# Side-chain preferences of a minibinder against a phage ABA sandwich domain

The target surface covered by the binder was made up of several strands and their adjoining loops, with a smaller contribution from helices. It belonged to a phage ABA sandwich domain-containing protein from Bacillaceae, and it offered aromatic and aliphatic side chains alongside charged residues and accessible backbone groups. Variants of a 79-residue minibinder were each compared with the best design so far, here called the parent. All structures and changes in binding came from computation, and none was measured.

Target sequence: MNNRQIDQLVAEKVMGWRLKNMSAGNYWVGEHDGLEGDWTLKQLWKPSERIDHAWEVVEKLHMTVTPQCGAPEEMNCHAEVDNQPFGNYYEAFAKTAPLAICLAALKTVGVEVKQ

Starting binder sequence: GMSLNEQERLLNKFESIADNVDDPEIAPLKYSIRSLIKAGRALIEDYRENGGDEQEAIKLVADLIGKIIKISPVILLYL

In silico complex, binder last:
């Protein structure tokens, strides 16, 4: 699974956005109080690569993100969603924080990305 | 047509109206309007940082400005 596929799954499955085609571009669109919101140009939104985009996922899921001192490169960053004791614990390790965030977030919706 | 700088100034004015004007035709749309403004700013920033086709960027931002006006035509009264 490549980063563009990860970005699309995060938008659709984690953020709950739908694709809306407009004359000049395609947008991820969410819902807020019954109205369209969270307008985001699909071609620019890359949570698997950009920390500012991934931070929207962190805020939605209340994630904890930790750089790992002394870890192997493929485990440089740890991301987790801790909904215990009434919910589940999800975690992922990745080379970068944006990727770790996306991988952990996808686990919350039953998507496992093989690294 | 409007330049990207003129479009940015218009987006800033829409934000000021959405934040400060207590009109029942605008107030419930504040989140939607602000999200469209954010998308427009992201497009302008991407063009300034990475270059590309200025006319394409103008068309994309114009599309978003048009959407703001379509959902909240009353906003034009406060310009």
């Amino acid at each position: 699974m490549n980063n563009r596929q990860i970005d699309q799954l995060v938008a659709e499955k984690v953020m709950g956005w739908r694709l809306k085609n407009m004359s000049a571009g395609n947008y991820w669109v969410g819902e807020h109080d019954g109205l369209e919101g969270d307008w985001t140009l699909k071609q620019l939104w890359k949570p698997s690569e950009r920390i500012d985009h991934a931070w929207e996922v962190v805020e939605k899921l209340h994630m904890t993100v930790t750089p790992q001192c002394g870890a192997p490169e493929e485990m440089n960053c740890h991301a987790e969603v801790d909904n215990q004791p009434f919910g589940n614990y999800y975690e992922a390790f990745a080379k970068t924080a944006p990727l770790a965030i996306c991988l952990a977030a996808l686990k919350t919706v039953g998507v496992e990305v093989k690294q | 047509g409007m330049s990207l700088n003129e479009q940015e100034r218009l987006l800033n004015k829409f934000e000021s109206i959405a934040d400060n004007v207590d009109d029942p035709e605008i107030a419930p749309l504040k989140y939607s309007i602000r999200s469209l403004i954010k998308a427009g700013r992201a497009l302008i920033e991407d063009y300034r940082e990475n270059g590309g086709d200025e006319q394409e960027a103008i068309k994309l931002v114009a599309d978003l400005i048009g959407k703001i006006i379509k959902i909240s035509p009353v906003i034009l009264l406060y310009l």

The starting binder met this surface with two helices. From helix 2, binder Y31, S32 and S35 engaged target H32 and the E36–D38 segment, while binder L36 and A39 lay against target W39. Binder K38 formed a salt bridge with target E56, and binder L43 and D46 covered the patch formed by target L41 and L44. From helix 3, binder L60, D63 and L64 met target S23, A24 and Y27. Binder K67 touched target M22 and W39 and paired with target E36, close to the like charge of target K20.

## Round 1: L64I

L64I, in binder helix 3, ranked worse than the starting design. Both side chains contacted target Y27. Elsewhere, binder S35 gained a hydrogen bond to the backbone of target W39 but lost contact with target G37, and binder A39 lost contact with target W39. Isoleucine branches closer to the backbone than leucine, which may have altered how the helices settled on the target.

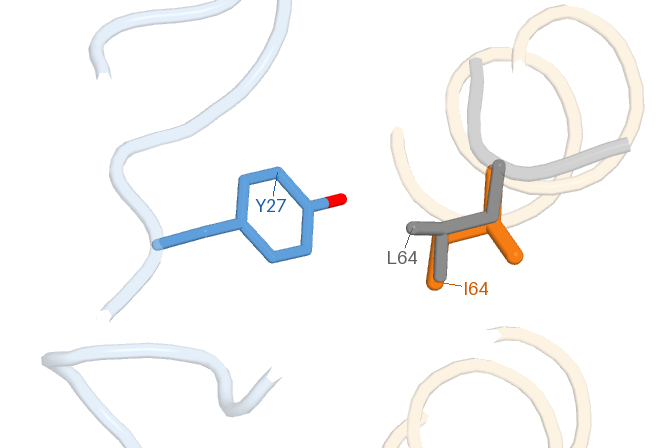
L64I beside target Y27, with the old side chain in gray, the new one in orange and the target in blue. The close-ups each come from a single predicted structure, whose polar contacts are dashed; a bond that most other predictions lack is treated as absent in the text.

## Round 2: S35K

With S35K in helix 2, computed binding went down sharply. The serine had rested against target G37 and D38 and hydrogen-bonded to the D38 backbone. The variant could not be placed reliably on the target. So close an approach to the target's main chain probably left little room for anything larger than serine.

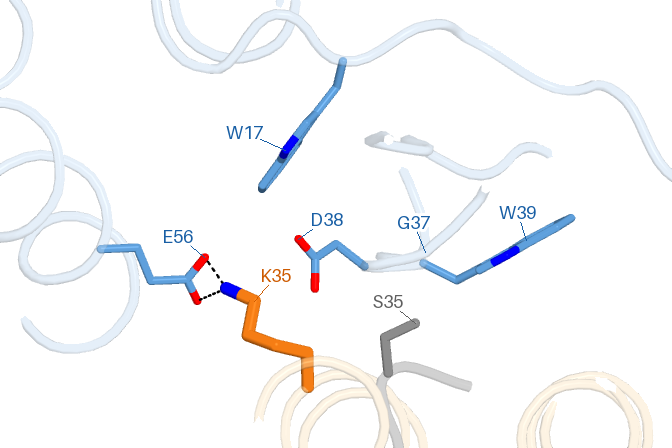
S35K with target W17, G37, D38, W39 and E56.

## Round 3: D63F

The helix 3 mutation D63F brought a large predicted loss. Aspartate had formed hydrogen bonds with target S23 and the backbone of target A24, which a phenyl ring cannot reproduce. Their removal was a plausible cause, although the variant gave no dependable model of the complex.

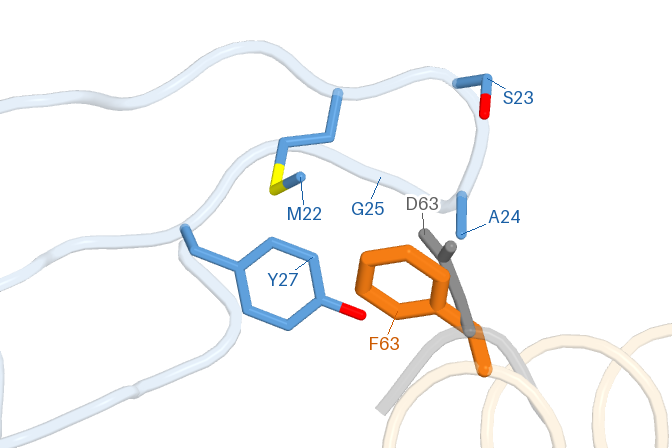
D63F with target M22, S23, A24, G25 and Y27.

## Round 4: Y31E

Y31E, in helix 2, was predicted to impair binding severely. Tyrosine had lain across target H32, G37 and D38 while hydrogen-bonding to D38. The variant's position on the target was uncertain. Loss of the ring's broad surface was a likely cost, perhaps compounded by a negative charge near target D38.

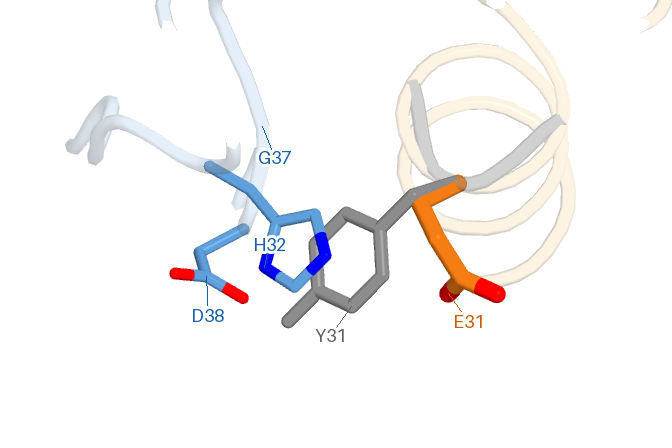
Y31E, superimposed on the parent's pose, with target H32, G37 and D38.

## Round 5: L36H

The L36H variant ranked far worse than the parent. In helix 2, leucine had presented a nonpolar surface to the indole ring of target W39. No convincing bound arrangement emerged with histidine, whose flat, polar ring presumably matched that site poorly.

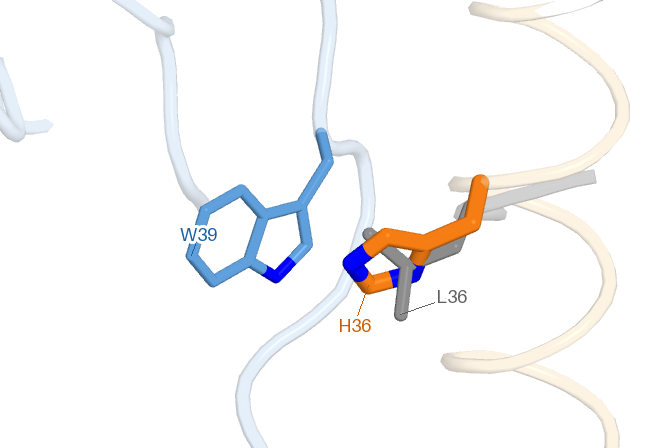
L36H beside target W39.

## Round 6: P28L

P28L, also in helix 2, lowered computed binding. Proline and leucine each only grazed target L35, and the neighbouring binder residue, L29, gained a contact with that same target leucine. These contacts did not explain the loss.

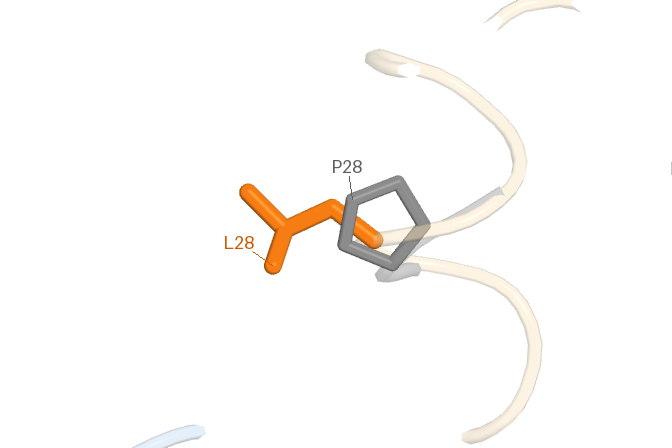
P28L, with no target residue near enough to be drawn.

## Round 7: M2L

M2L left predicted binding essentially unchanged. The position lay in a binder loop, where neither side chain touched the target consistently. Binder L60 picked up a contact with target L41 without evident benefit, and the starting design remained the parent.

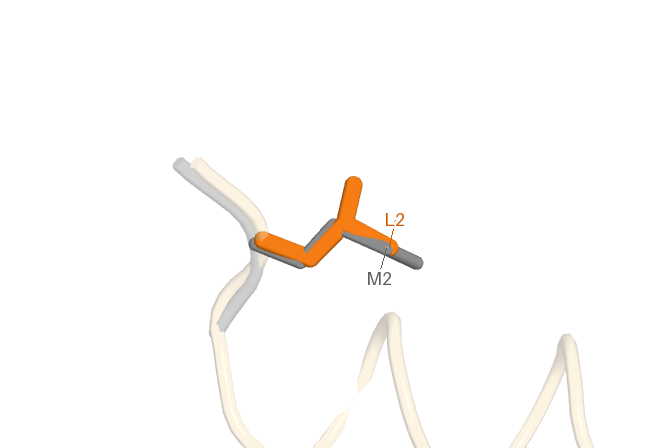
M2L, with no target residue within drawing range.

## Round 8: K59N

K59N, in helix 3, gave a predicted gain and was carried forward into the new parent. Like the lysine before it, the asparagine made only marginal contact with target A24. Elsewhere, binder S35 gained a hydrogen bond to the backbone of target W39, and binder L60 came against target L41.

The shorter, neutral side chain may have helped indirectly, by changing how the binder was seated. However, each new contact had appeared separately, in rounds 1 and 7, without improving the ranking, so neither alone accounted for the result.

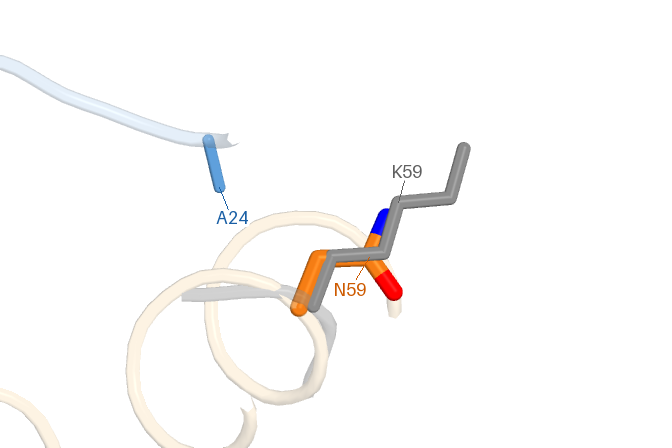
K59N beside target A24.

## Round 9: L36N

Computed binding fell steeply when L36N was added to the K59N parent. The mutation removed the leucine that lay against target W39, and the resulting complex was too uncertain to interpret. Asparagine resembles leucine in outline but is polar, so this result, like L36H, suggested a need for a hydrophobic partner for the tryptophan.

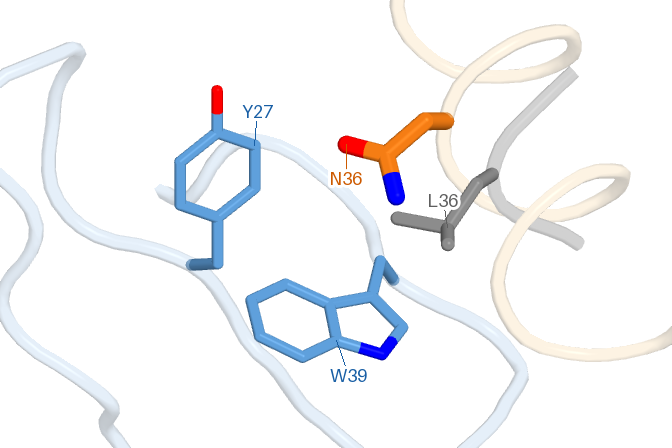
L36N with target Y27 and W39.

## Round 10: A39I

A39I, one turn further along helix 2, ranked far worse. Alanine had touched target W39 with only a methyl group for a side chain, and the variant had no well-defined placement. Because both residues are nonpolar, crowding by the larger, branched isoleucine seemed the likeliest reason.

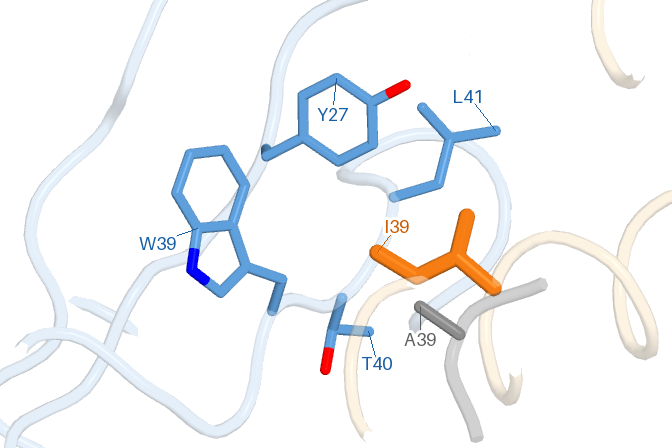
A39I with target Y27, W39, T40 and L41.

## Round 11: S35T

A large predicted loss followed S35T. In the parent, the serine sat against target G37 and D38 and hydrogen-bonded to the backbone of target D38 and W39, whereas the variant's contacts could not be established. Threonine keeps the hydroxyl and adds only a methyl group. Taken with S35K, this pointed to a tight limit on size.

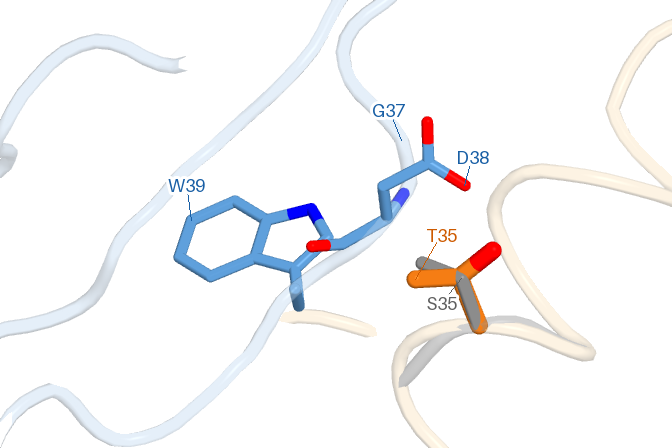
S35T, overlaid on the parent's pose, with target G37, D38 and W39.

## Round 12: Y31Q

Y31Q sent computed binding far down. The tyrosine's contacts with target H32, G37 and D38 gave way to a complex that could not be modelled with confidence. Glutamine is uncharged and can form hydrogen bonds, so the missing ring offered a better common explanation for Y31Q and Y31E than charge repulsion did.

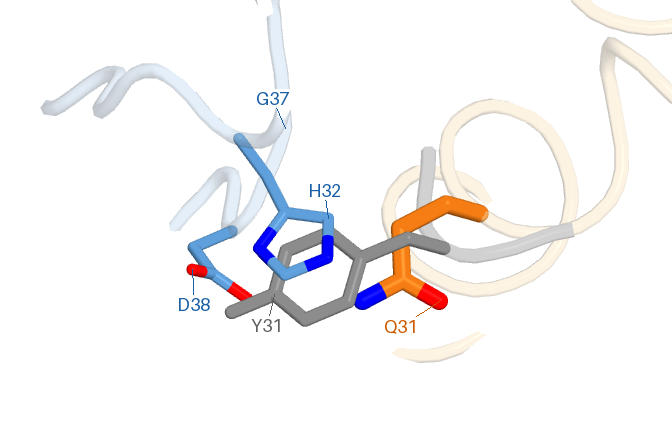
Y31Q with target H32, G37 and D38.

## Round 13: L36W

L36W was predicted to impair binding greatly. It put a bulky aromatic group where leucine had met target W39, and no reliable binding geometry resulted. Alongside the histidine and asparagine variants, it implied that this position depended on size and shape as well as hydrophobicity.

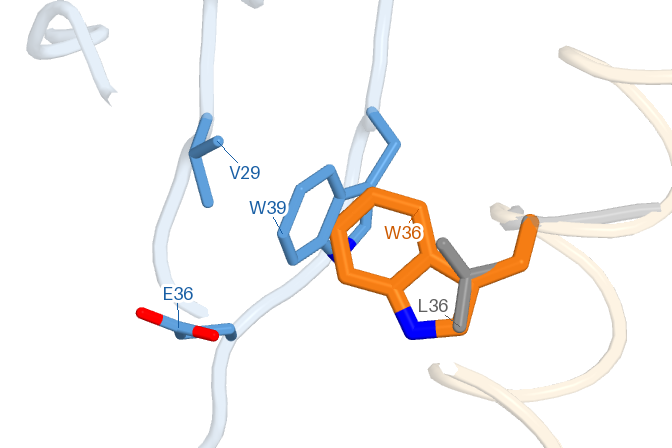
L36W, superimposed on the parent's pose, with target V29, E36 and W39.

## Round 14: Y31L

The Y31L variant ranked far below the parent, and its placement on the target remained unresolved. Leucine could supply nonpolar surface, but neither the flat ring that had covered target H32 and G37 nor a hydroxyl for target D38. Hydrophobicity alone was apparently insufficient here.

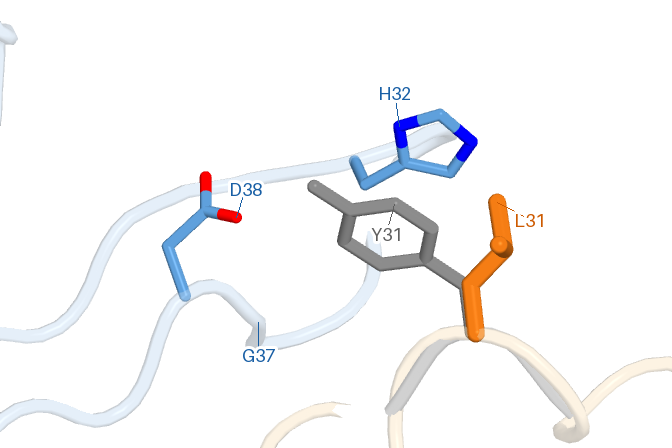
Y31L, overlaid on the parent's pose, with target H32, G37 and D38.

## Round 15: L43I

Computed binding went up with L43I in helix 2, making L43I/K59N the parent. Isoleucine kept the contact that leucine had made with target L41. On helix 3, the backbone of binder L60 gained a hydrogen bond to target Y27. Binder D63 gave up its hydrogen bond to the side chain of target S23, and now lay against that residue, bonded to its backbone.

Moving the branch point preserved size and hydrophobicity, so the gain may have reflected a small adjustment in fit that extended to the neighbouring helix. The same exchange had ranked worse at binder position 64, showing how much its effect depended on the surroundings.

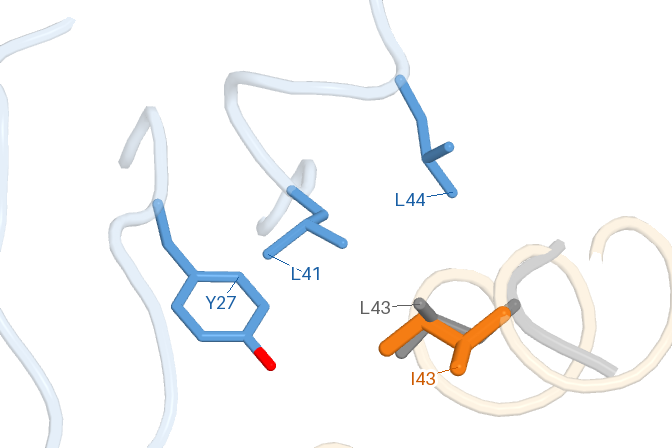
L43I with target Y27, L41 and L44.

## Round 16: Y31I

On the L43I/K59N parent, Y31I produced a large predicted loss. Tyrosine had contacted target H32, G37 and D38, with hydrogen bonds to both H32 and D38. Isoleucine retained only the packing against target H32. This supported the inference that tyrosine suited the site by combining reach, a flat surface and a polar tip.

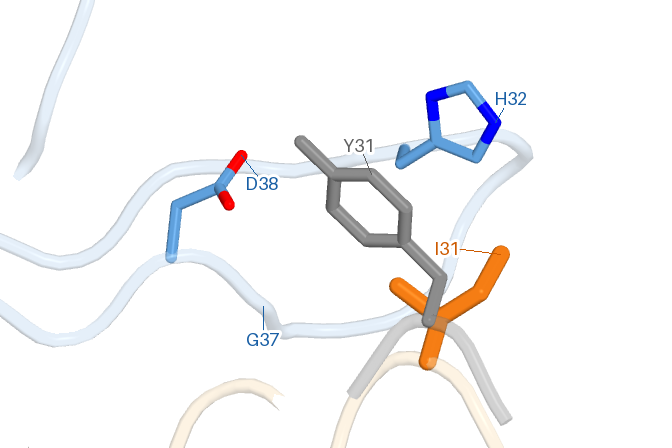
Y31I with target H32, G37 and D38.

## Round 17: D63F

D63F, now made in L43I/K59N, again ranked far worse. Aspartate had touched target M22 and S23 and hydrogen-bonded to the backbone of target S23 and A24. Phenylalanine lay against target M22, A24 and Y27 but made neither bond.

Binder S35 also lost its hydrogen bond to target W39 while gaining contact with target D38, and binder L60 lost its interactions with target Y27 and L41. The ring's new packing apparently could not make up for the disrupted hydrogen bonds.

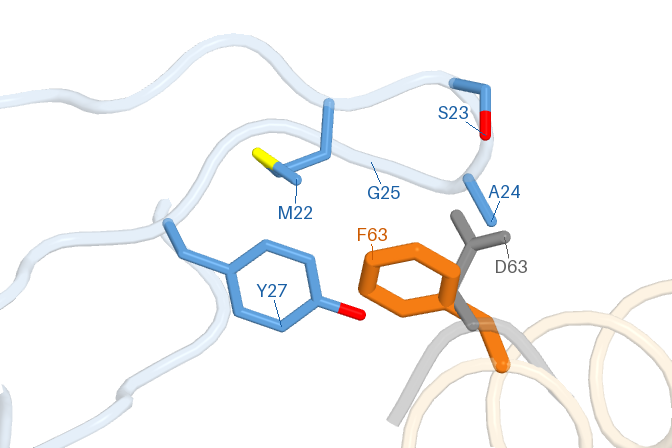
D63F in the L43I/K59N background, with target M22, S23, A24, G25 and Y27.

## Round 18: D63H

D63H was predicted to weaken binding substantially, and it yielded no trustworthy bound structure. Although histidine can form hydrogen bonds, its ring probably could not match the compact carboxylate of aspartate as a partner for the backbone of target S23 and A24.

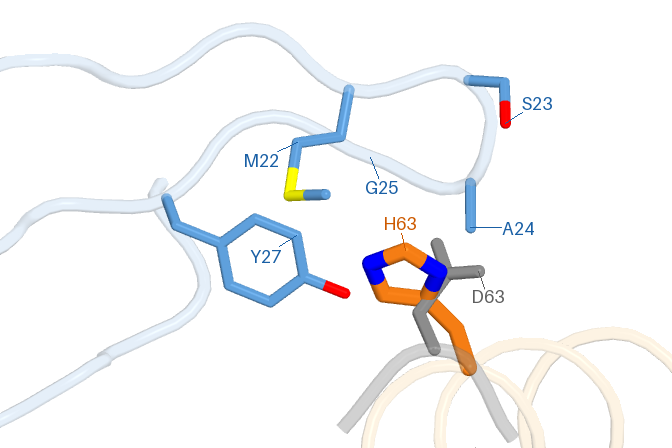
D63H with target M22, S23, A24, G25 and Y27.

## The resulting design and the preferences of the target

The best design overall was L43I/K59N, which ranked far better than the starting binder and had a confidently predicted interface.

Final binder sequence: GMSLNEQERLLNKFESIADNVDDPEIAPLKYSIRSLIKAGRAIIEDYRENGGDEQEAINLVADLIGKIIKISPVILLYL

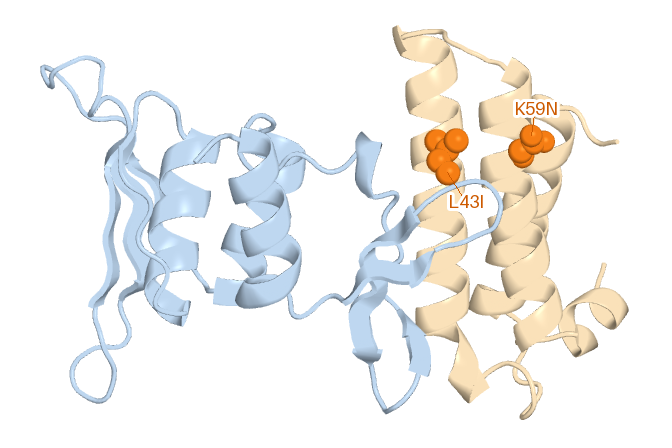
The whole final complex, with the target in pale blue, the binder in pale orange and the side chains changed by L43I/K59N as orange spheres.

The predictions favored a binder whose interface rested on positions 31, 35, 36, 39 and 63. In helix 2, they favored tyrosine at 31 to span target H32, G37 and D38, and a small serine at 35 to bond with the backbone of target D38 and W39. The ring of target W39 was best matched by a medium-sized nonpolar leucine at 36 and a minimal alanine at 39. In helix 3, they favored aspartate at 63 as a hydrogen-bond acceptor for the backbone of target S23 and A24.

Around this core, the preferred binder residues were isoleucine at 43 against target L41, leucine at 64 against target Y27, and, for less clear reasons, asparagine at 59 and proline at 28. Binder L29, S32, D46, L60 and K67 also contacted the target, but their preferences were not tested.

The changes to avoid, according to the predictions, were removing the tyrosine ring at binder position 31, adding bulk at 35 or 39, placing a polar or large aromatic residue at 36, and exchanging the carboxylate at 63 for a ring.